The target is a DUF2004 domain-containing protein from Janthinobacterium.

Target sequence: MEMAVTDSLRQQAYALAAAFVHTLDRRDPVALQRDWALSAAVAEEVIDMLDSYFAANQVLSLAPLAQAFVPGKGDRPAVDVYATDAGPLGLECLLLADGEPDEATLHLEMSGHDGALRLHYHYIGS

Starting nanobody, numbered sequentially along the chain: QLQLVESGGGLVQPGGSLRLSCEASGFTSSSILSGWYRQAPGKQRELVAYILSDGTIDYADSVKGRFTISRDNAKNTVYLQMNSLRPEDTAIYYCAKQVLLGYGLFLEYWGKGTPVTVSS

A model of the two together, with the target as the first chain:
């Protein structure tokens, strides 16, 4: 059946997602490939997508830890971690621009065993 | 080879302060995230504070304004200054680091933990 998302797993997912969003904020295609296993084509695509949503001078971030899991309007938290049928945890993370919510949502998956974790980028959309 | 050793825990009265230290040894590359977690008896571990490789810091709501994370790269040490301690801060505190292995794969390293008890 569905794996329960424990608070511990949610916190681990948040930590990796925060590091990933920091890489996105830098628009660093080499780091996206090296650190996060994006292909060159996907790294270029995600940077183009970010530029379509955000001005170059806006600072991107994940919701602050204090607020990330608190349900917002519509009862959805800014960082939503959920079980998937396939086994990995899904993440839907609202991207903040200069600390304020925006339309863009980051879609990720996290998997792993025995302390080895993998964060997999899916897409950014609205 | 990679070890994280916490120290600085102990028994303290409500309103008191403690400073936890996490000394890393055997690490040859910087971690992407260093964090403090805590686990009270019968509860799951929770992330209390973290610092990213670029210095970005954040805190859980329950400790914001009372706890401060910092690091000294020369000593390969991460600190957690805990002020205005409350009984609900009682837990084993763990230092953790996320280290990149390459191409999207990360290892988490954990210390053994340092107990903190806040009671009169």
């Amino acid at each position: 059946m569905e794996m329960a998302v424990t608070d511990s797993l949610r916190q681990q997912a948040y930590a990796l997602a925060a590091a990933f969003v920091h890489t996105l904020d830098r628009r660093d295609p080499v780091a996206l490939q090296r650190d996060w296993a994006l292909s060159a084509a996907v790294a270029e695509e995600v940077i183009d997508m970010l530029d379509s949503y955000f001005a170059a001078n806006q600072v991107l971030s994940l919701a602050p830890l204090a607020q990330a899991f608190v349900p917002g309007k519509g009862d959805r938290p800014a960082v939503d971690v959920y079980a998937t049928d396939a086994g990995p945890l899904g993440l839907e993370c609202l991207l903040l621009a200069d600390g304020e919510p925006d339309e863009a949502t980051l879609h990720l998956e996290m998997s792993g065993h025995d302390g080895a974790l993998r964060l997999h980028y899916h897409y950014i959309g609205s | 080879q990679l070890q994280l050793v916490e120290s600085g825990g102990g028994l303290v009265q409500p309103g008191g302060s403690l400073r936890l230290s996490c000394e890393a040894s055997g690490f040859t590359s910087s971690s992407i995230l260093s964090g403090w977690y805590r686990q009270a008896p019968g509860k799951q571990r929770e992330l209390v504070a973290y610092i990213l490789s670029d210095g970005t810091i954040d805190y859980a709501d329950s400790v914001k304004g009372r706890f401060t994370i910092s690091r000294d790269n020369a000593k390969n040490t991460v600190y957690l200054q805990m002020n205005s301690l409350r009984p609900e801060d009682t837990a084993i505190y763990y230092c953790a680091k996320q280290v990149l292995l390459g191409y999207g794969l990360f290892l988490e390293y954990w210390g053994k933990g340092t107990p903190v008890t806040v009671s009169s």

All structures and outcomes here are predictions about the interface, and none has been checked by experiment.

The starting nanobody is our template, and the first variant mutates its glycine 104 to tryptophan. This CDR3 glycine makes a backbone hydrogen bond with the target's Asp35. The mutation is predicted to be severely damaging, and no reliable binding pose emerges. The loop probably lies too close to the target to fit a bulky side chain.

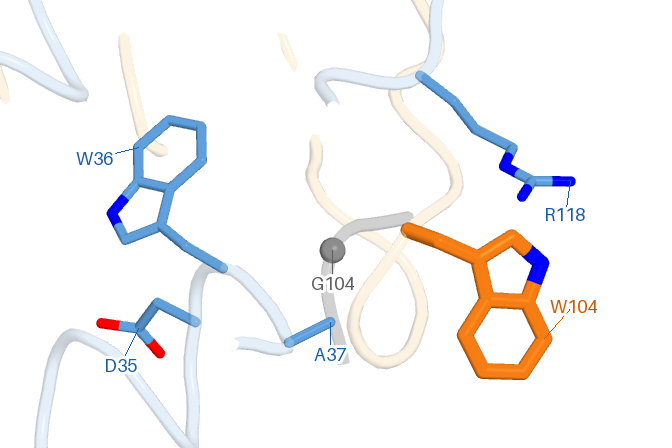
Glycine 104 to tryptophan, with the old residue in gray, the new one in orange and target residues Asp35, Trp36, Ala37 and Arg118 in blue. Each close-up shows one of several predicted models, with close polar atoms joined by dashes; some don't hold up in repeat predictions, and the text doesn't count them.

Two CDR3 mutations come next: glutamine 98 to leucine and glutamate 108 to phenylalanine. The glutamine rests on the target's Leu16, while the glutamate touches Leu117 and hydrogen-bonds to Gln12 and, through its backbone, Gly115. The variant scores far above the template and replaces it. The leucine keeps the Leu16 contact, and the phenylalanine lies across Gln12, Ala15 and Leu117. This largely nonpolar patch may prefer a ring to a charge, though either mutation could contribute.

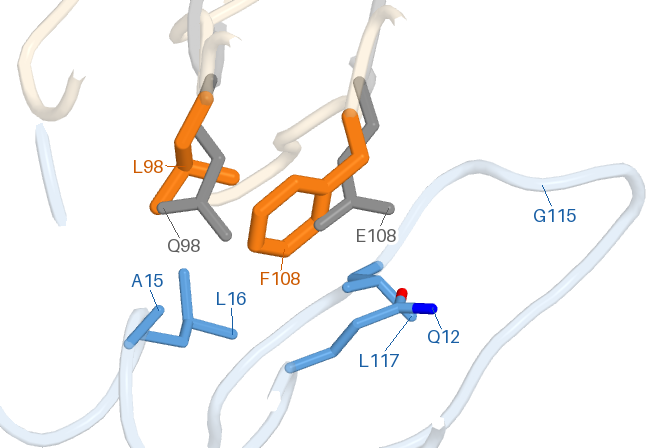
Glutamine 98 to leucine and glutamate 108 to phenylalanine, beside target Gln12, Ala15, Leu16 and Leu117.

In CDR2, tyrosine 59 to asparagine alters a residue that only grazes the target's Leu65 and Ala66. It is predicted to be tolerated, with no gain, so the template stays. The asparagine is just as peripheral, which probably explains the indifference.

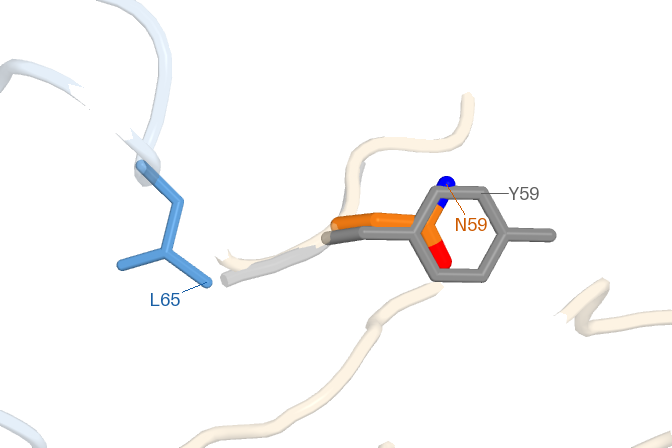
Tyrosine 59 to asparagine, near target Leu65.

The next variant combines aspartate 54 to histidine in CDR2 with glycine 104 to glutamine and phenylalanine 108 to serine. On the target, the aspartate hydrogen-bonds to His22, the glycine bonds to Asp35, and the ring covers Gln12, Ala15 and Leu117. This scores far below the template. The histidine touches His22 without bonding, the glutamine trades Asp35 for bonds to Leu119 and His120, and the serine meets only Gly115. Any of these losses could matter.

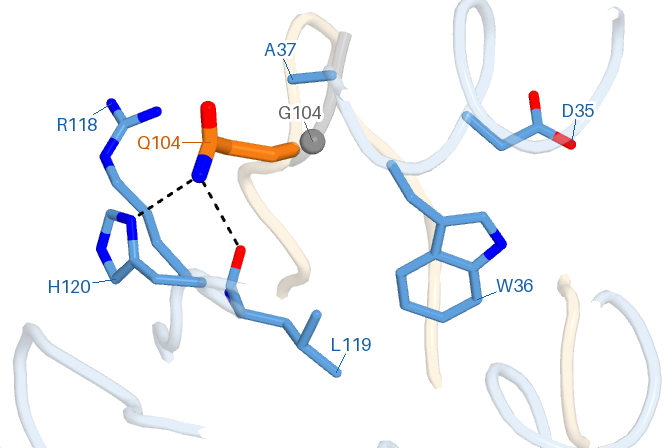
Glycine 104 to glutamine, among target Asp35, Ala37, Arg118, Leu119 and His120.

Threonine 56 to isoleucine in CDR2 comes with leucine 100 to serine and tyrosine 103 to glycine in CDR3. The threonine brushes the target's His22, the leucine leans on Asp35, and the tyrosine's backbone bonds to Arg118. Predicted to be advantageous, the trio becomes the template. The isoleucine packs against His22 and the serine hydrogen-bonds to Asp35. Backbone bonds also form from binder Gly103 and Gly104 to target Arg34 and Leu119, respectively. A hydroxyl suits an acidic neighbor, and glycine may help the loop settle, but the credit cannot be divided.

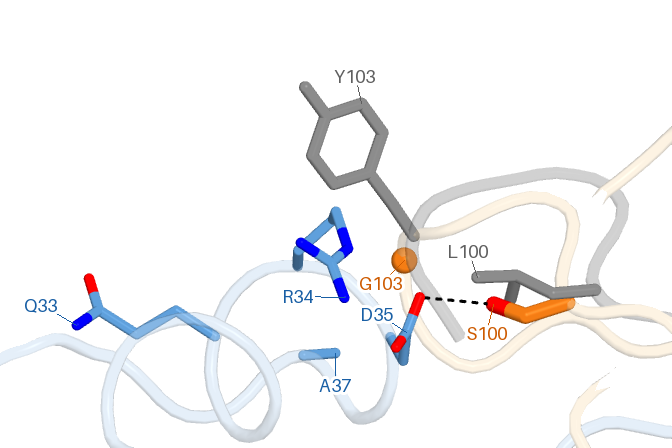
Tyrosine 103 to glycine and leucine 100 to serine, near target Arg34, Asp35 and Ala37.

Isoleucine 32 to tyrosine in CDR1 is tried with aspartate 54 to leucine and isoleucine 56 to glutamine. The first position contacts the target's Ala19 and Trp36, and the others meet His22. The variant scores level with the template and is not kept. The tyrosine adds a hydrogen bond to Asp35 and the leucine reaches Arg26, while the glutamine nearly lets go of His22. Gains and losses may cancel.

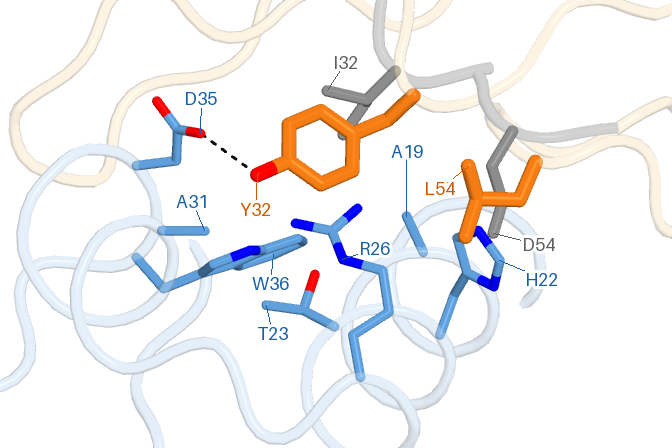
Isoleucine 32 to tyrosine and aspartate 54 to leucine, with target Ala19, His22, Arg26, Asp35 and Trp36.

Another variant pairs aspartate 58 to valine in CDR2 with phenylalanine 106 to isoleucine in CDR3. The aspartate hydrogen-bonds to the backbone of target Leu65, and the phenylalanine sits against Leu16 and Trp36, its backbone bonded to Leu117. The pair is predicted to be damaging. The isoleucine keeps those partners, but the valine holds nothing, and binder Gly104 loses both backbone bonds. The missing polar links are a plausible cause.

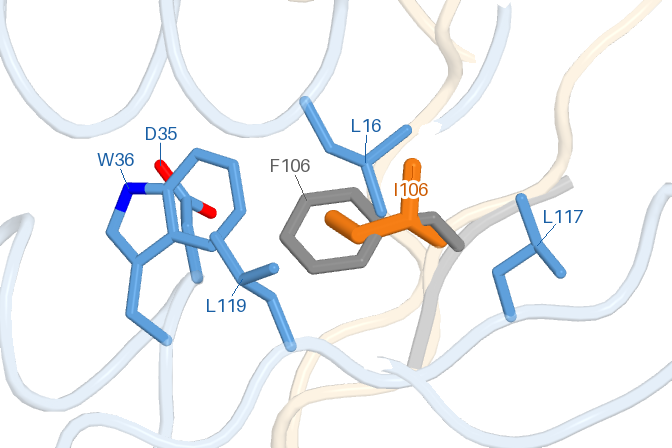
Phenylalanine 106 to isoleucine, beside target Leu16, Trp36 and Leu117.

Serine 29 to isoleucine changes a CDR1 residue with no lasting target contact. It scores about the same as the template, which stands. Although binder Leu105 slips off target Arg118, the isoleucine finds no partner, suggesting that this position lies outside the interface.

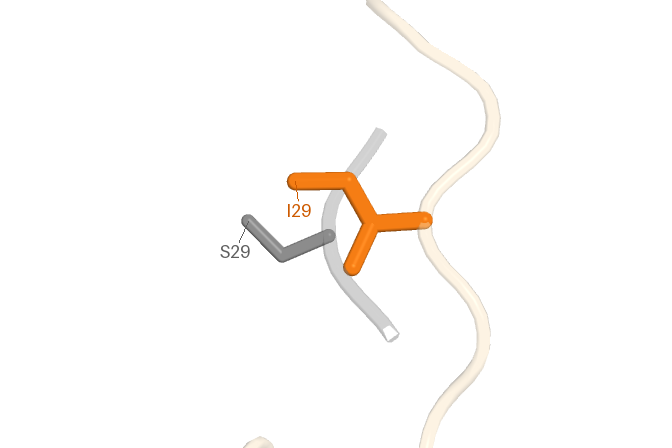
Serine 29 to isoleucine, with no target residue near enough to show.

Next come aspartate 58 to leucine and glycine 103 to serine. The aspartate bonds to the target's Leu65, and the glycine's backbone to Arg34 and Arg118. Together they score below the template. The serine preserves both bonds, whereas the leucine loses touch with the target and binder Tyr50 comes away from target Tyr14. That points toward position 58, without isolating it.

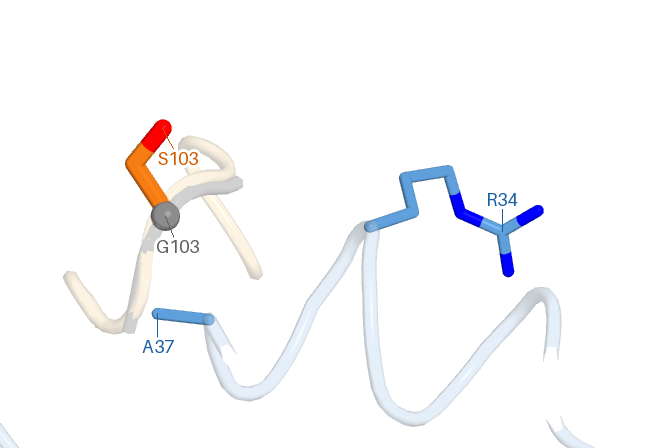
Glycine 103 to serine, near target Arg34 and Ala37.

Tyrosine 50 to valine in CDR2 is combined with glycine 104 to tyrosine. The original tyrosine lies against Tyr14 and Ala18 on a target helix, and the glycine bonds to the backbones of Asp35 and Leu119. The predicted damage is large. The nanobody adopts a different pose, with the valine out of contact and the new tyrosine just skimming His22. Removing bulk in one place and adding it in another probably spoils the fit.

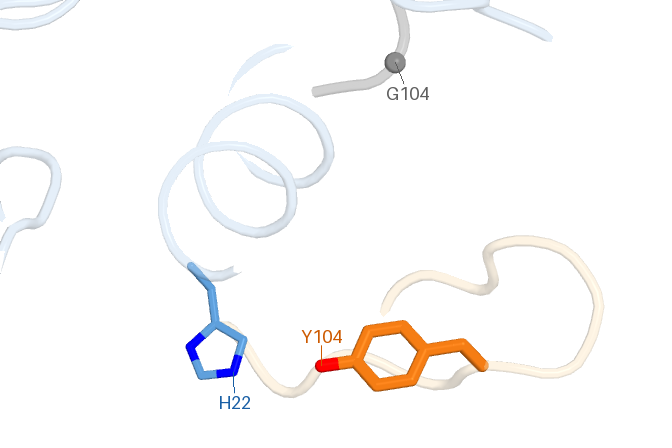
Glycine 104 to tyrosine near target His22, with the old binder overlaid on the new pose.

Leucine 98 to threonine shrinks a CDR3 side chain that rests on the target's Leu16. This variant scores above the template and takes its place. The threonine hardly reaches Leu16, but binder Phe108 now does. The smaller residue may leave the ring room to settle onto the helix.

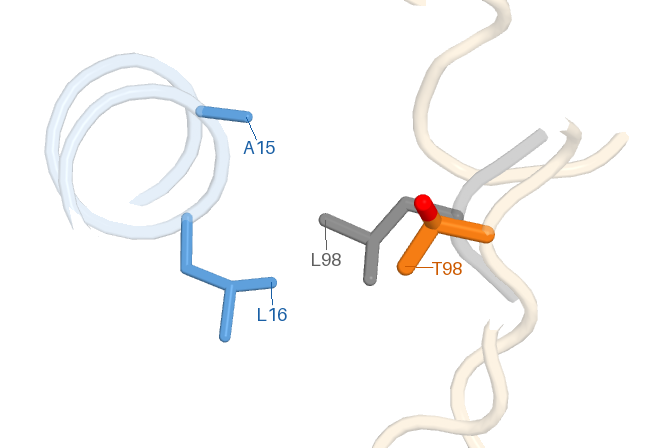
Leucine 98 to threonine, beside target Ala15 and Leu16.

Three CDR3 mutations follow: serine 100 to leucine, leucine 105 to glutamine and phenylalanine 106 to leucine. The serine bonds to the target's Asp35, the leucine lies along Arg118, and the ring meets Leu16 and Trp36. The result falls far below the template. The side-chain bond to Asp35 disappears, but all packing partners remain, so the contacts alone do not explain so large a drop.

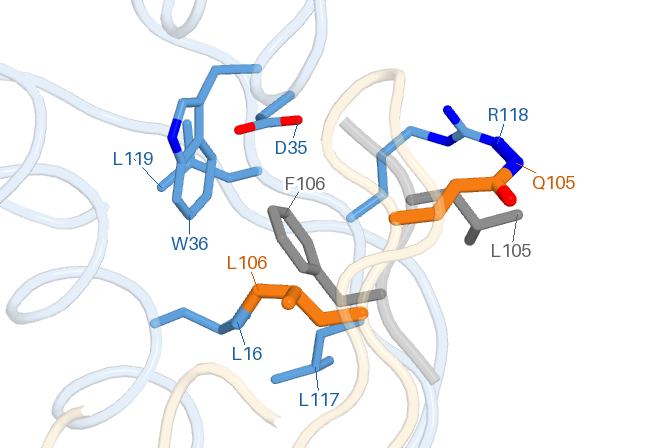
Phenylalanine 106 to leucine and leucine 105 to glutamine, with target Leu16, Trp36 and Arg118.

Aspartate 54 to leucine returns, now with glycine 104 to tyrosine and phenylalanine 106 to isoleucine. In the template, the aspartate holds target His22, the glycine bridges Asp35 and Leu119, and the ring touches Leu16 and Trp36. This set is predicted to be very damaging. The leucine reaches Arg26 and the isoleucine keeps the ring's partners, but the tyrosine rests on Ala37 without either backbone bond. Binder Ser100 also loses target Asp35, suggesting a displaced loop.

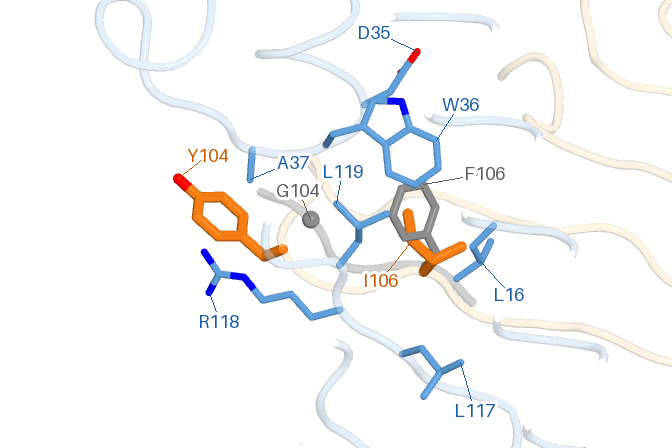
Phenylalanine 106 to isoleucine and glycine 104 to tyrosine, among target Leu16, Asp35, Trp36, Ala37 and Leu119.

Phenylalanine 106 to valine and phenylalanine 108 to threonine replace two rings that together cover the target's Gln12, Leu16, Trp36 and Leu117. The variant scores below the template. The valine touches Leu16 and Leu117 but misses Trp36, the threonine keeps only a backbone bond to Gly115, and binder Gly104 loses both its bonds. Short side chains probably underfill this nonpolar surface.

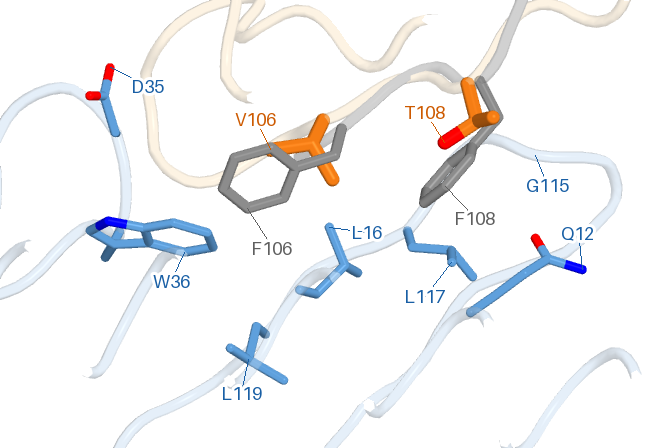
Phenylalanine 106 to valine and phenylalanine 108 to threonine, with target Gln12, Leu16, Trp36, Gly115 and Leu117.

Aspartate 58 to phenylalanine is paired with leucine 107 to tyrosine in CDR3. The aspartate bonds to target Leu65, and the leucine sits on Ala116. Heavy damage is predicted. The tyrosine touches Gly115 and Ala116, but the new phenylalanine finds no stable partner, and binder Tyr50 leaves the target helix. As with valine and leucine at 58, a nonpolar side chain cannot replace the hydrogen bond, which may account for part of the loss.

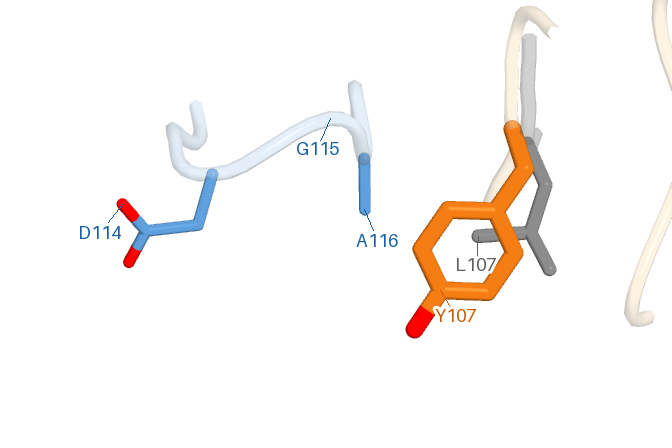
Leucine 107 to tyrosine, beside target Asp114, Gly115 and Ala116.

Leucine 107 to isoleucine, on its own, reshapes the side chain lying on target Ala116. The mutation is predicted to be tolerated but brings no advantage, and the template is unchanged. The isoleucine makes the same contact, so either shape seems to serve.

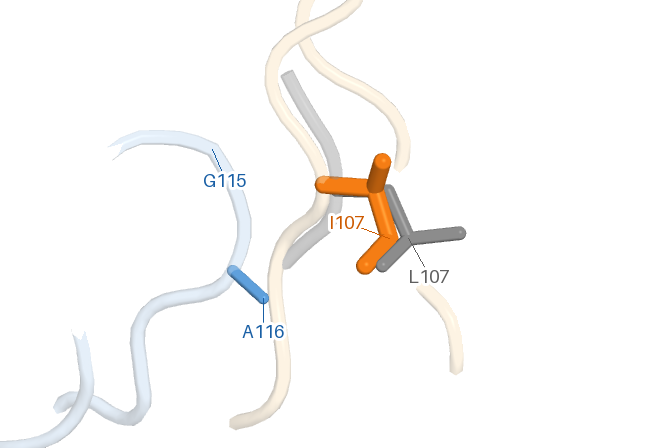
Leucine 107 to isoleucine, beside target Gly115 and Ala116.

Glycine 103 to tyrosine and glycine 104 to tyrosine alter the stretch whose backbone bonds to target Arg34, Asp35, Arg118 and Leu119. This scores far below the template. The ring at 104 gains contacts with Ala37, Arg118 and His120, yet of those four bonds only the one to Leu119 survives. Extra packing apparently cannot make up for a close backbone fit.

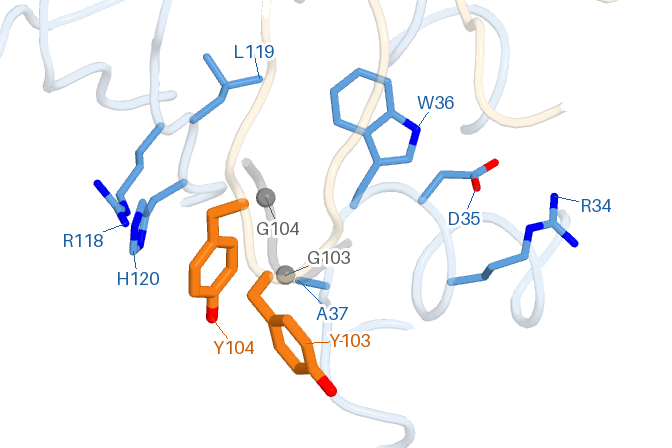
Glycine 103 to tyrosine and glycine 104 to tyrosine, among target Arg34, Asp35, Ala37, Arg118, Leu119 and His120.

Leucine 33 to phenylalanine in CDR1 joins aspartate 54 to serine and phenylalanine 106 to leucine. The leucine touches target Ala15, the aspartate bonds to His22, and the phenylalanine meets Leu16 and Trp36. The combination is predicted to be damaging. Each new residue keeps those contacts, but binder Gly104 swaps its two bonds for one to target Arg34, and binder Phe108 loses target Leu16. CDR3 may have shifted, though no single mutation can be blamed.

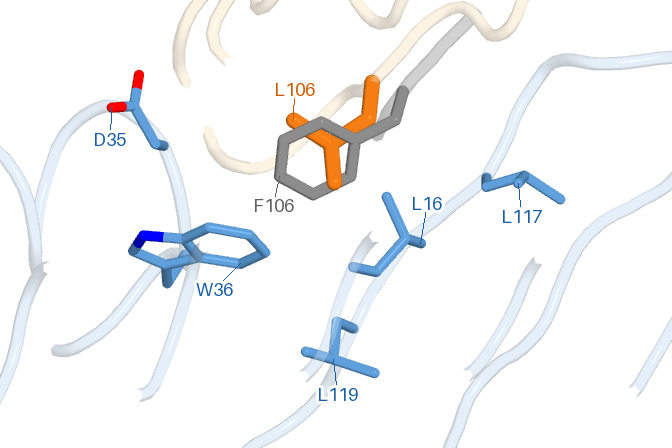
Phenylalanine 106 to leucine, beside target Leu16, Trp36 and Leu117.

The best design is therefore the template that gained threonine at 98, and it scores far above the start. Relative to that start, it carries threonine 56 to isoleucine, glutamine 98 to threonine, leucine 100 to serine, tyrosine 103 to glycine and glutamate 108 to phenylalanine.

Its sequence: QLQLVESGGGLVQPGGSLRLSCEASGFTSSSILSGWYRQAPGKQRELVAYILSDGIIDYADSVKGRFTISRDNAKNTVYLQMNSLRPEDTAIYYCAKTVSLGGGLFLFYWGKGTPVTVSS

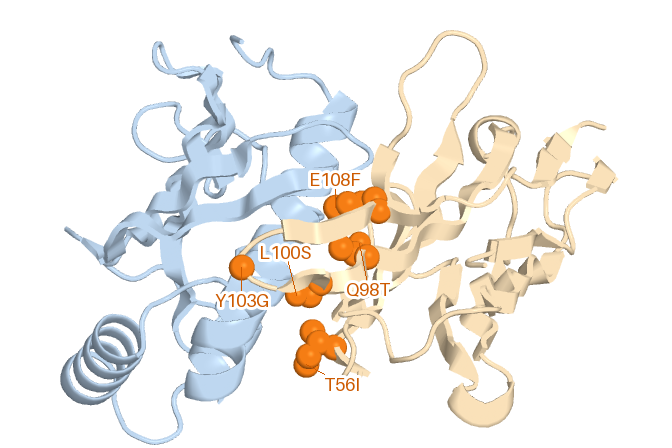
The final complex, with the target in pale blue, the binder in pale orange and the side chains that differ from the start as orange spheres.

Against this target, the predictions favor a CDR3 that combines close backbone hydrogen bonding with aromatic packing. The binder's Gly103 and Gly104 bond to the target's helix at Arg34 and Asp35 and its strand at Arg118 and Leu119, with binder Ser100 offering Asp35 a hydroxyl. Phenylalanines at 106 and 108 cover the target's Leu16, Trp36 and Leu117, best accompanied by a small threonine at 98. In CDR2, the favored design keeps Tyr50 against target Tyr14 and Ala18, Asp58 bonded to the backbone of target Leu65, and Asp54 and Ile56 around target His22.

Binder positions 29 and 59 look permissive, and 107 accepts leucine or isoleucine. The predictions argue most strongly against bulk at 104. They also disfavor nonpolar residues at 58 and smaller replacements for the rings at 50, 106 and 108, although that evidence comes from variants carrying several mutations.